A tryptophan sits just before the first strand of the target, a GRAM domain-containing protein from Paenibacillus. It lies at one end of a site that runs along that strand and across to a helix near the C terminus. The binder was a nanobody. All structures, and all effects on binding, were computed rather than measured.

Target: MSWIAAQSYYKVERILTGTEMKAVKEPRQMLLYDGHLQTKRRSFPLDEVHDLSFRPMGEEGGILYVHTGHGVYAYTVPEDPAAFIEIFKQHTEAK

Starting nanobody: QVQLVESGGGLVQPGRSLRLSCAASGYISENVARAWYRQAPGKQRELVASILIGVPPEYADSVKGRFTISRDNGKNTVYLQMNSLKPEDTAVYYCNVRVKSYWGQGTQVTVSS

The two are predicted to dock like this:
């Protein structure tokens, strides 16, 4: 009972169908909770997240970077995540 | 920038239903959670229900099975359907965009014989 915001991201998977390689976008959600940032494969405690940043690529989307003490994690987003980043910063400043 | 207006409160007998509405004056991203809170006299404001695109709605344990949060296709209005009302549900109900700066003025719900 604590999620605050969501950011859509996706993973491009290459699958073999017969003799044809096919690119399939798998939609996923990044969820901001009170104390952590949740993706499909990873949970980031917010005290370990130093920043969220965005590198635009093309006209609408790009790469959202999660900066942590353990490394930088990249997520392909279909649209500018500026609203999500702002909510993250407001939430982490309120603590 | 965005104004939230709650409506639908009132005085009802126990066991009856009310439907609260929260209208927004501007665009609210579907990626931001919308919520209902309530505050009874002398108590802290508590979260009642939350809605977020692509995620199942969440409810306080005290209202599960009785209350339903929903939103319209335009996403400007969020609703709280409150069934089987109890005296313990008496409070001022506030809607909120789950960012601290966007609150409505509240609507009173009183459940009394």
């Amino acid at each position: 009972m604590s999620w605050i915001a969501a950011q859509s991201y996706y993973k491009v998977e290459r699958i073999l169908t017969g003799t044809e390689m096919k690119a399939v976008k798998e939609p996923r959600q990044m969820l901001l909770y009170d104390g952590h940032l949740q993706t499909k494969r990873r949970s980031f405690p917010l005290d370990e997240v130093h920043d969220l940043s965005f590198r635009p690529m093309g006209e609408e989307g790009g790469i959202l970077y999660v900066h942590t003490g353990h490394g930088v994690y990249a997520y392909t987003v279909p649209e500018d995540p500026a609203a999500f980043i702002e909510i993250f910063k407001q939430h982490t400043e309120a603590k | 920038q965005v104004q939230l207006v709650e409506s639908g409160g009132g005085l009802v007998q126990p066991g009856r239903s009310l439907r609260l509405s929260c209208a927004a004056s501007g665009y609210i991203s579907e990626n931001v959670a919308r919520a209902w809170y309530r505050q009874a006299p002398g108590k802290q404001r508590e979260l009642v229900a939350s809605i977020l695109i692509g995620v199942p709605p969440e409810y306080a344990d005290s209202v599960k099975g009785r209350f339903t949060i929903s939103r319209d296709n335009g996403k400007n209005t969020v609703y709280l359907q409150m069934n089987s009302l109890k005296p313990e549900d008496t409070a001022v109900y506030y809607c909120n965009v789950r960012v601290k700066s966007y609150w409505g003025q509240g609507t009173q719900v009183t459940v009394s014989s």

Residues are numbered sequentially along each chain, not by an antibody scheme. In the starting model, CDR1 residues N31 and A33 made backbone hydrogen bonds to the target's A6 and I4. The binder's S50, L52, V55 and E58, all in CDR2, gathered around the target's tryptophan, W3. Binder R98 lay against target I4, while binder V32 and V99 met I87 on the target helix. Each mutant was made from the best design so far, called the reference, and compared with it.

## P56S+Y59L

P56S+Y59L was predicted to be harmless, with no gain either. In CDR2, P56 had only grazed the target's W3, and Y59 had no consistent partner. The mutant could not be placed reliably, so its contacts were unknown, and the starting design remained the reference.

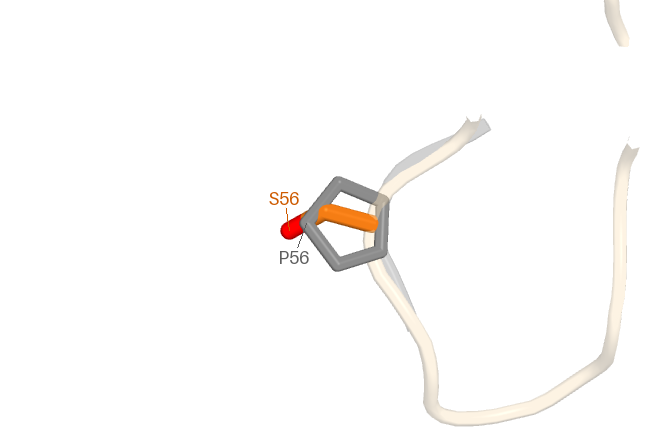
P56S, with the old side chain gray and the new one orange; target residues, blue in these close-ups, are too distant to appear here. Each close-up shows one of several predicted models, with close polar atoms joined by dashes; some don't hold up in repeat predictions, and the text doesn't count them.

## I53V

I53V was also predicted to be harmless, and was not kept. This CDR2 isoleucine had brushed the target's Q29, and valine brushed Q29 and A6. With so little contact, the lost methyl group probably had little to contribute.

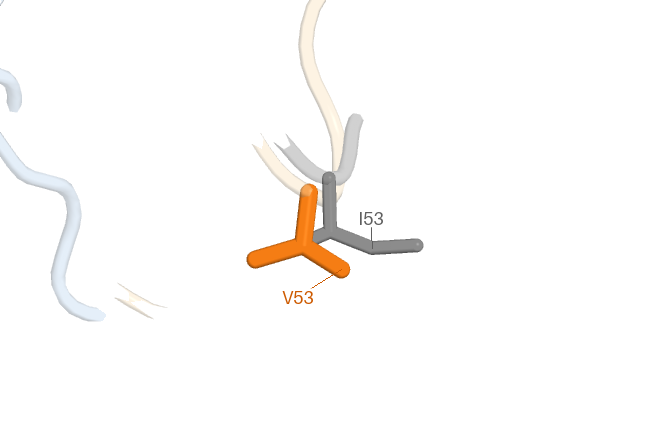
I53V, with no target residue near enough to be drawn.

## V99M

The prediction for V99M was neutral, leaving the reference unchanged. In CDR3, valine had rested against the target's I87. Methionine is longer and more flexible, but the model gave no dependable pose to show whether it used that reach.

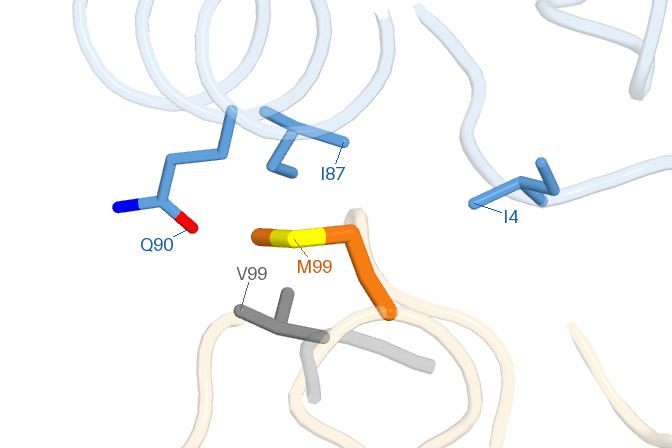
V99M beside target residues I4, I87 and Q90.

## R98M+K100R

R98M+K100R was predicted to be harmful and was dropped. In CDR3, R98 had lain along the target's I4, whereas K100 had no steady partner. Losing the arginine's charged, hydrogen-bonding tip may have mattered, but the pose was uncertain and the mutations were not separated.

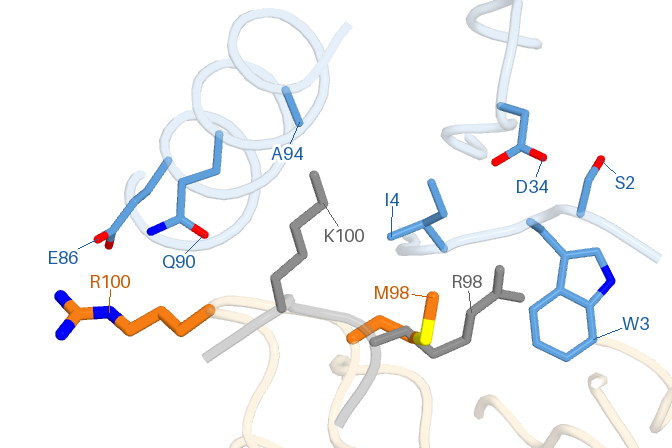
R98M+K100R laid onto the earlier design's pose, near target residues including S2, W3, I4 and Q90.

## N31K

N31K was predicted to be very helpful and became the reference. Asparagine had sat against the target's A6 and hydrogen-bonded to it through the backbone. Lysine kept that bond, and added a hydrogen bond to Q7 and a salt bridge to E79 in a target loop. Its length and positive charge probably let it reach an acidic partner unavailable to asparagine.

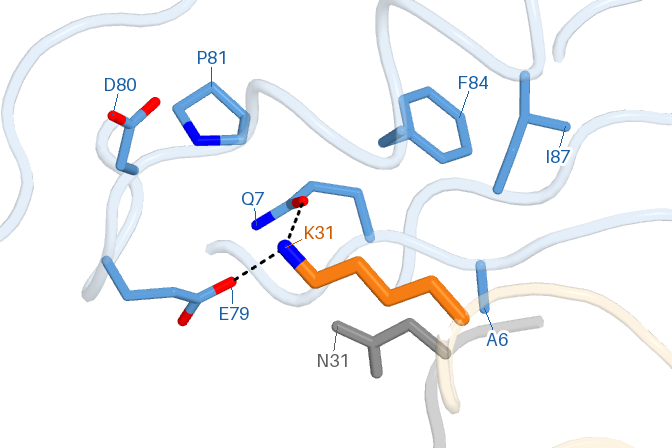
N31K among target residues including A6, Q7 and E79.

## K31N+G54N

K31N+G54N was predicted to be very harmful and was discarded. Restoring asparagine preserved the backbone bond to the target's A6 but removed the links to Q7 and E79. In CDR2, N54 only skimmed target Q29, as glycine had. The reversion was the likelier cause, since it undid the preceding gain.

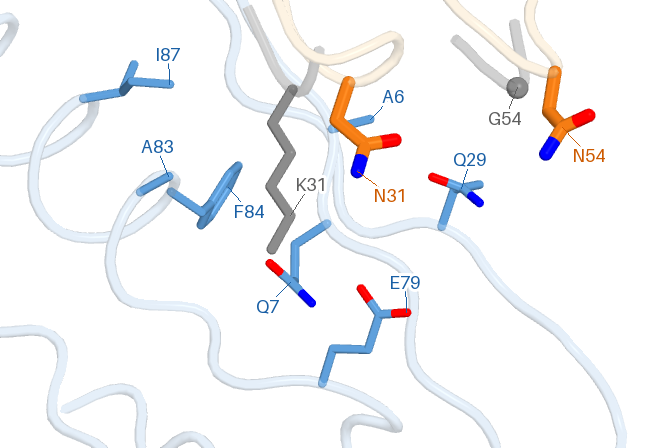
K31N+G54N, with target residues including A6, Q7, Q29 and E79.

## S29F+V55H

S29F+V55H was rejected as very harmful in the prediction. In CDR1, S29 had hardly reached the target's A83, while phenylalanine covered A83 and I87. Histidine retained V55's contact with target W3 and added L31. However, binder S50 lost W3, binder L52 lost A5, and K31 traded its bond to target Q7 for one to S8 and closer contact with A6. The larger side chains may have unsettled their neighbours, though neither could be blamed alone.

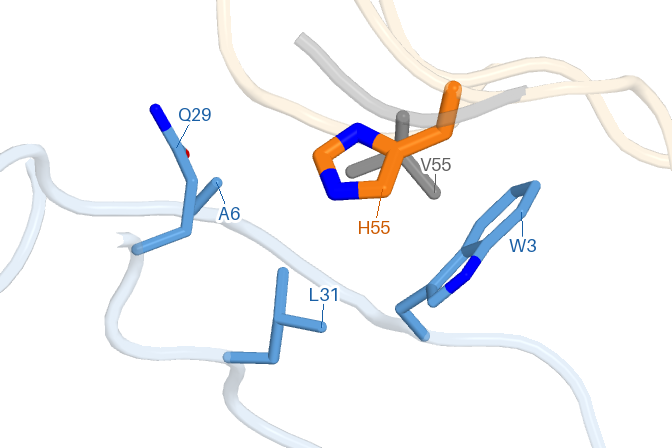
V55H beside target residues W3, A6, Q29 and L31.

## L52I

L52I was predicted to be harmful, so leucine stayed. Both isomers touched the target's W3, A5 and A6, and binder V55 even gained contact with target Q29. The contacts did not explain the loss, although it suggested that side-chain shape mattered here.

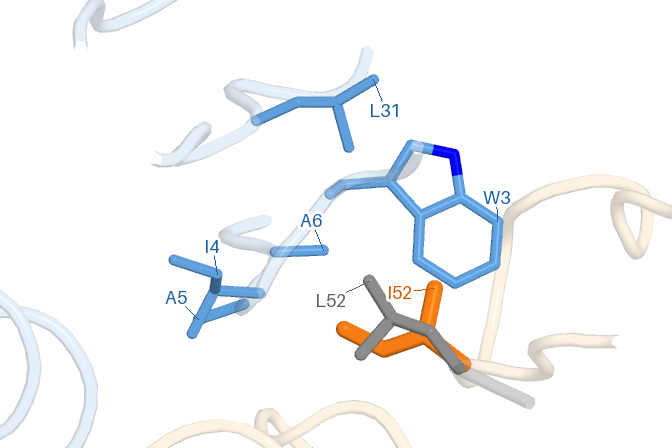
L52I against target residues including W3, A5 and A6.

## L52V+I53G

For L52V+I53G, the predicted effect was very harmful, and the reference stood. Valine still met the target's W3, A5 and A6, glycine remained peripheral, and binder V55 gained target Q29. Binder E58, however, lost its hydrogen bond to W3. Glycine may have loosened CDR2, but this pair could not distinguish that from an effect of valine.

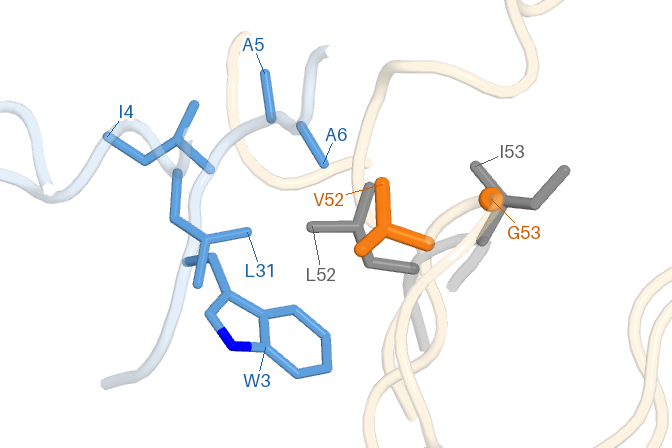
L52V+I53G, with target residues including W3, A5 and A6.

## L52V+K100G

L52V+K100G was predicted to be helpful, and both mutations entered the reference. Valine again preserved the contacts with target W3, A5 and A6. Glycine, like K100, only grazed target Q90, but its CDR3 neighbour V99 gained contact with target I4. Neither mutation could take sole credit. Still, valine was evidently acceptable at 52, which pointed toward I53G as the problem in the previous mutant.

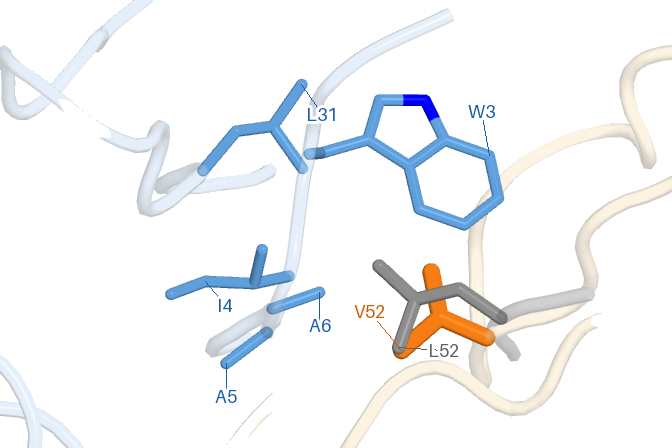
L52V against target residues including W3, A5 and A6.

## I51L+V52I

I51L+V52I was predicted to be strongly harmful and was set aside. Binder position 51 stayed at the fringe of the target's W3, and I52 had the same partners as valine, so the contacts offered no explanation. Isoleucine at 52 had now appeared twice with a loss, although here I51L could also have disturbed the support for CDR2.

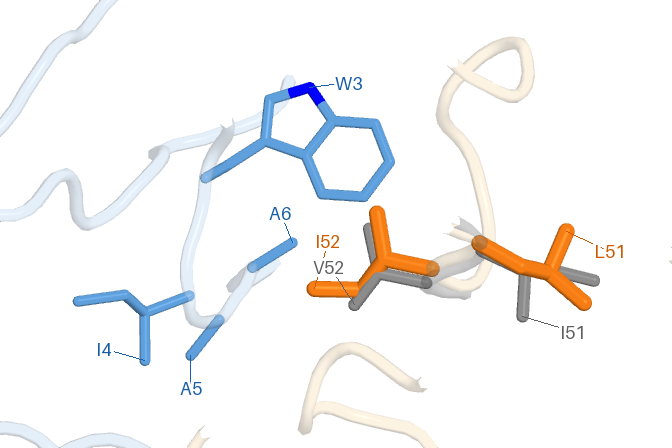
I51L+V52I near target residues W3, I4, A5 and A6.

## V32F+I51E

V32F+I51E came out as very harmful in the prediction and was not adopted. Binder V32 had leaned on target I87, while I51 scarcely touched W3. No reliable pose emerged. Phenylalanine may have been too bulky beside the helix, or glutamate may have put a charge where a nanobody normally buries a hydrophobic side chain.

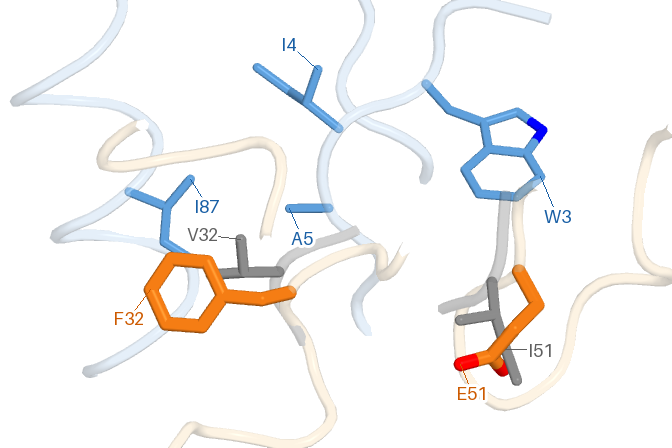
V32F+I51E, with target residues W3, I4, A5 and I87.

## G54N+V99L

G54N+V99L was predicted to be helpful and became the new reference. Where glycine had just brushed target Q29, N54 now hydrogen-bonded to S8 on the target strand, and binder V55 settled against Q29. Binder V99 had touched I4, I87 and Q90; leucine reached along the target helix to I87, Q90 and H91, with I4 returning in later models. Either change could have helped. N54 had made no such bond alongside K31N, so its role seemed to depend on context.

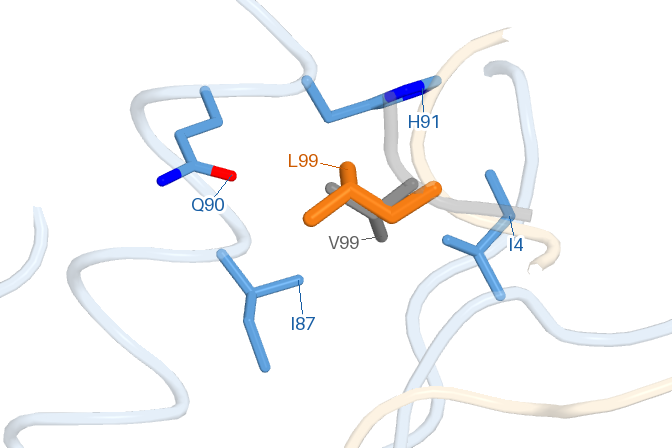
V99L beside target residues I4, I87, Q90 and H91.

## E58R+S101N

The prediction for E58R+S101N was helpful, and both were carried forward. Binder E58 had lain against the target's W3 and hydrogen-bonded to it. Arginine stayed against the ring but bonded instead to the backbone of target M1, a change that suits a long hydrogen-bond donor. CDR3 position 101 had no steady contact before or after, making E58R the more plausible contributor, though it was not tested alone.

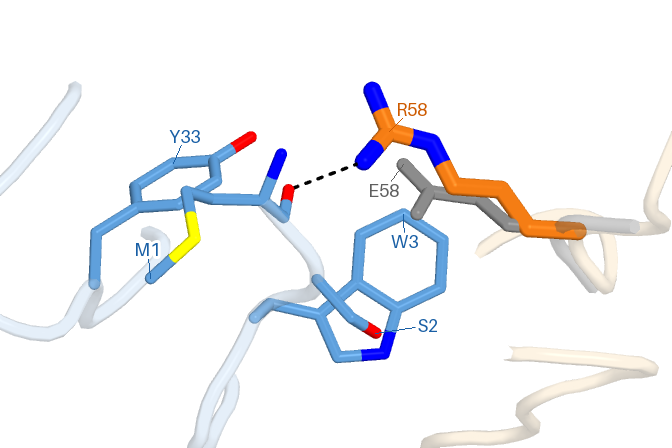
E58R with target residues M1, S2, W3 and Y33.

## A33R

A33R was predicted to be very harmful, and alanine was retained. Alanine had nestled against the target's W3 and I4. Arginine kept W3 and the backbone bond to I4, and gained a hydrogen bond to S2, but it no longer packed against I4 and the pose shifted. Binder V52 lost A5, V55 lost W3, and R58 lost its bond to M1. There was probably too little room for arginine without displacing CDR2.

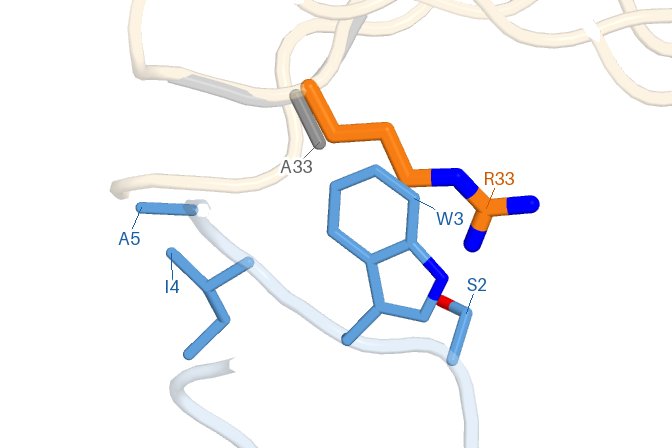
A33R beside target residues S2, W3, I4 and A5.

## P56D

P56D was predicted to be harmless but brought no advantage, so proline stayed. Both residues made only glancing contact with the target's W3. Together with the earlier serine mutant, this suggested a tolerant position at the edge of the interface.

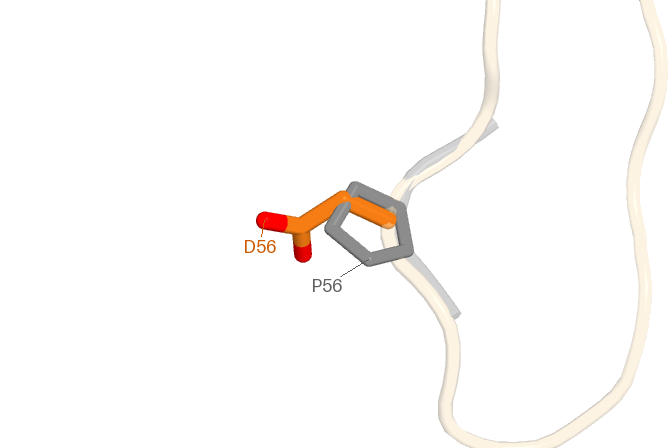
P56D, with no target residue close enough to be shown.

## V55I+L99E

V55I+L99E was predicted to be severely harmful and was dropped. Isoleucine kept V55's contacts with target W3 and Q29 and added L31. Glutamate retained only target I87, giving up leucine's contacts with I4, Q90 and H91. A carboxylate on this largely hydrophobic patch was the likelier fault, although V55I may have contributed.

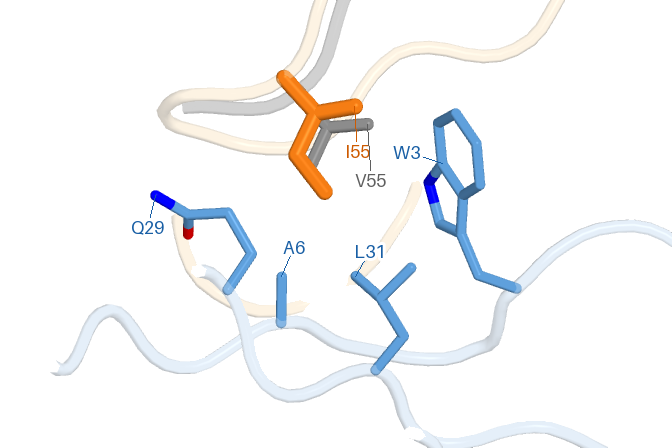
V55I beside target residues W3, A6, Q29 and L31.

## K31D+R98V

The model predicted K31D+R98V to be very harmful, and it was rejected. Binder K31 had engaged target Q7 and E79, while R98 had lain against I4 and hydrogen-bonded to the backbone of S2. The mutant's pose was too uncertain to read. Aspartate would be expected to repel E79, and valine has no side-chain donor for S2, so both may have cost something.

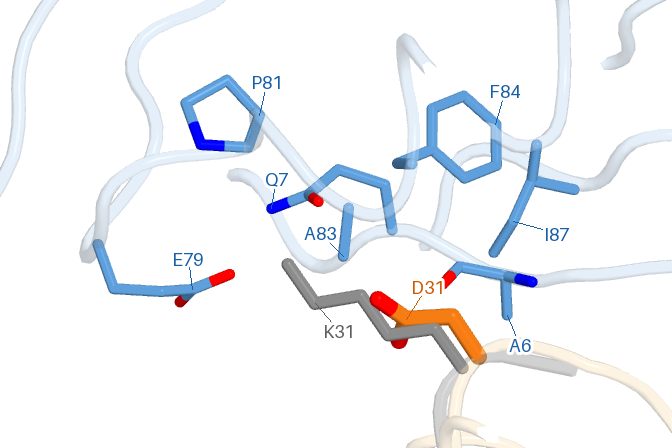
K31D laid onto the earlier design's pose, near target residues including A6, Q7 and E79.

## K31V+I51Y

K31V+I51Y was predicted to be very harmful and left the reference in place. Valine kept the backbone bond to target A6 and touched A83, but lost Q7 and E79. Tyrosine, like I51, remained marginal to target W3. Binder R58 also lost its bond to M1, and L99 lost H91. The result fitted a need for lysine's reach and charge, though tyrosine may also have strained the fold.

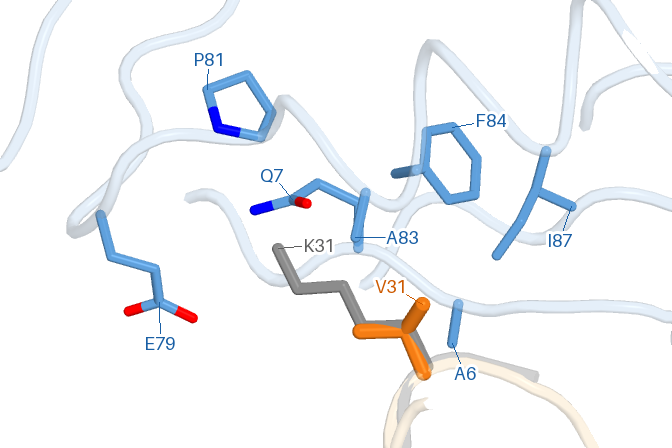
K31V among target residues including A6, Q7, E79 and A83.

## The resulting design

The best design overall was the reference established by E58R+S101N. It carried N31K, L52V, G54N, E58R, V99L, K100G and S101N. Its predicted binding was far better than that of the start, and its interface was modelled with confidence.

Final nanobody: QVQLVESGGGLVQPGRSLRLSCAASGYISEKVARAWYRQAPGKQRELVASIVINVPPRYADSVKGRFTISRDNGKNTVYLQMNSLKPEDTAVYYCNVRLGNYWGQGTQVTVSS

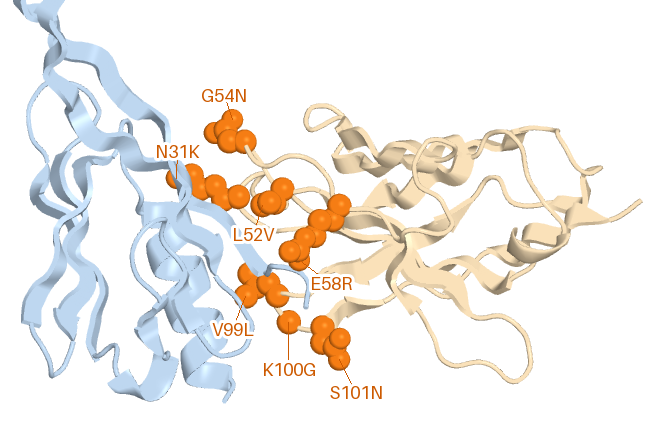
The whole final complex, with the target pale blue, the binder pale orange and the side chains that differ from the start as orange spheres.

## What this target wants

The predictions favored a binder that pairs with the target strand through the backbones of positions 31 and 33. The clearest side-chain preferences were at those same positions: a long, positive lysine at 31 to reach target Q7 and E79, and a small alanine at 33 beside W3 and I4.

Around the target's W3, the favored arrangement had compact valines at binder positions 52 and 55 and arginine at 58. Polar side chains held the margins, with binder S50 and R98 bonding to target S2, R58 to M1 and N54 to S8. Against the target helix, the predictions favored modest hydrophobic residues, valine at 32 and leucine at 99. Most of these preferences rested on paired mutations and were less certain, and S50 was never varied.

The predictions argued against removing the lysine at 31, adding bulk at 33 or putting isoleucine at 52. Mutants that replaced I51 or R98, enlarged V32 or V55, or introduced glycine at 53 or glutamate at 99 also fared poorly, though always alongside another change. Extra contacts were repeatedly outweighed when the mutant also lost existing ones around W3 and the strand.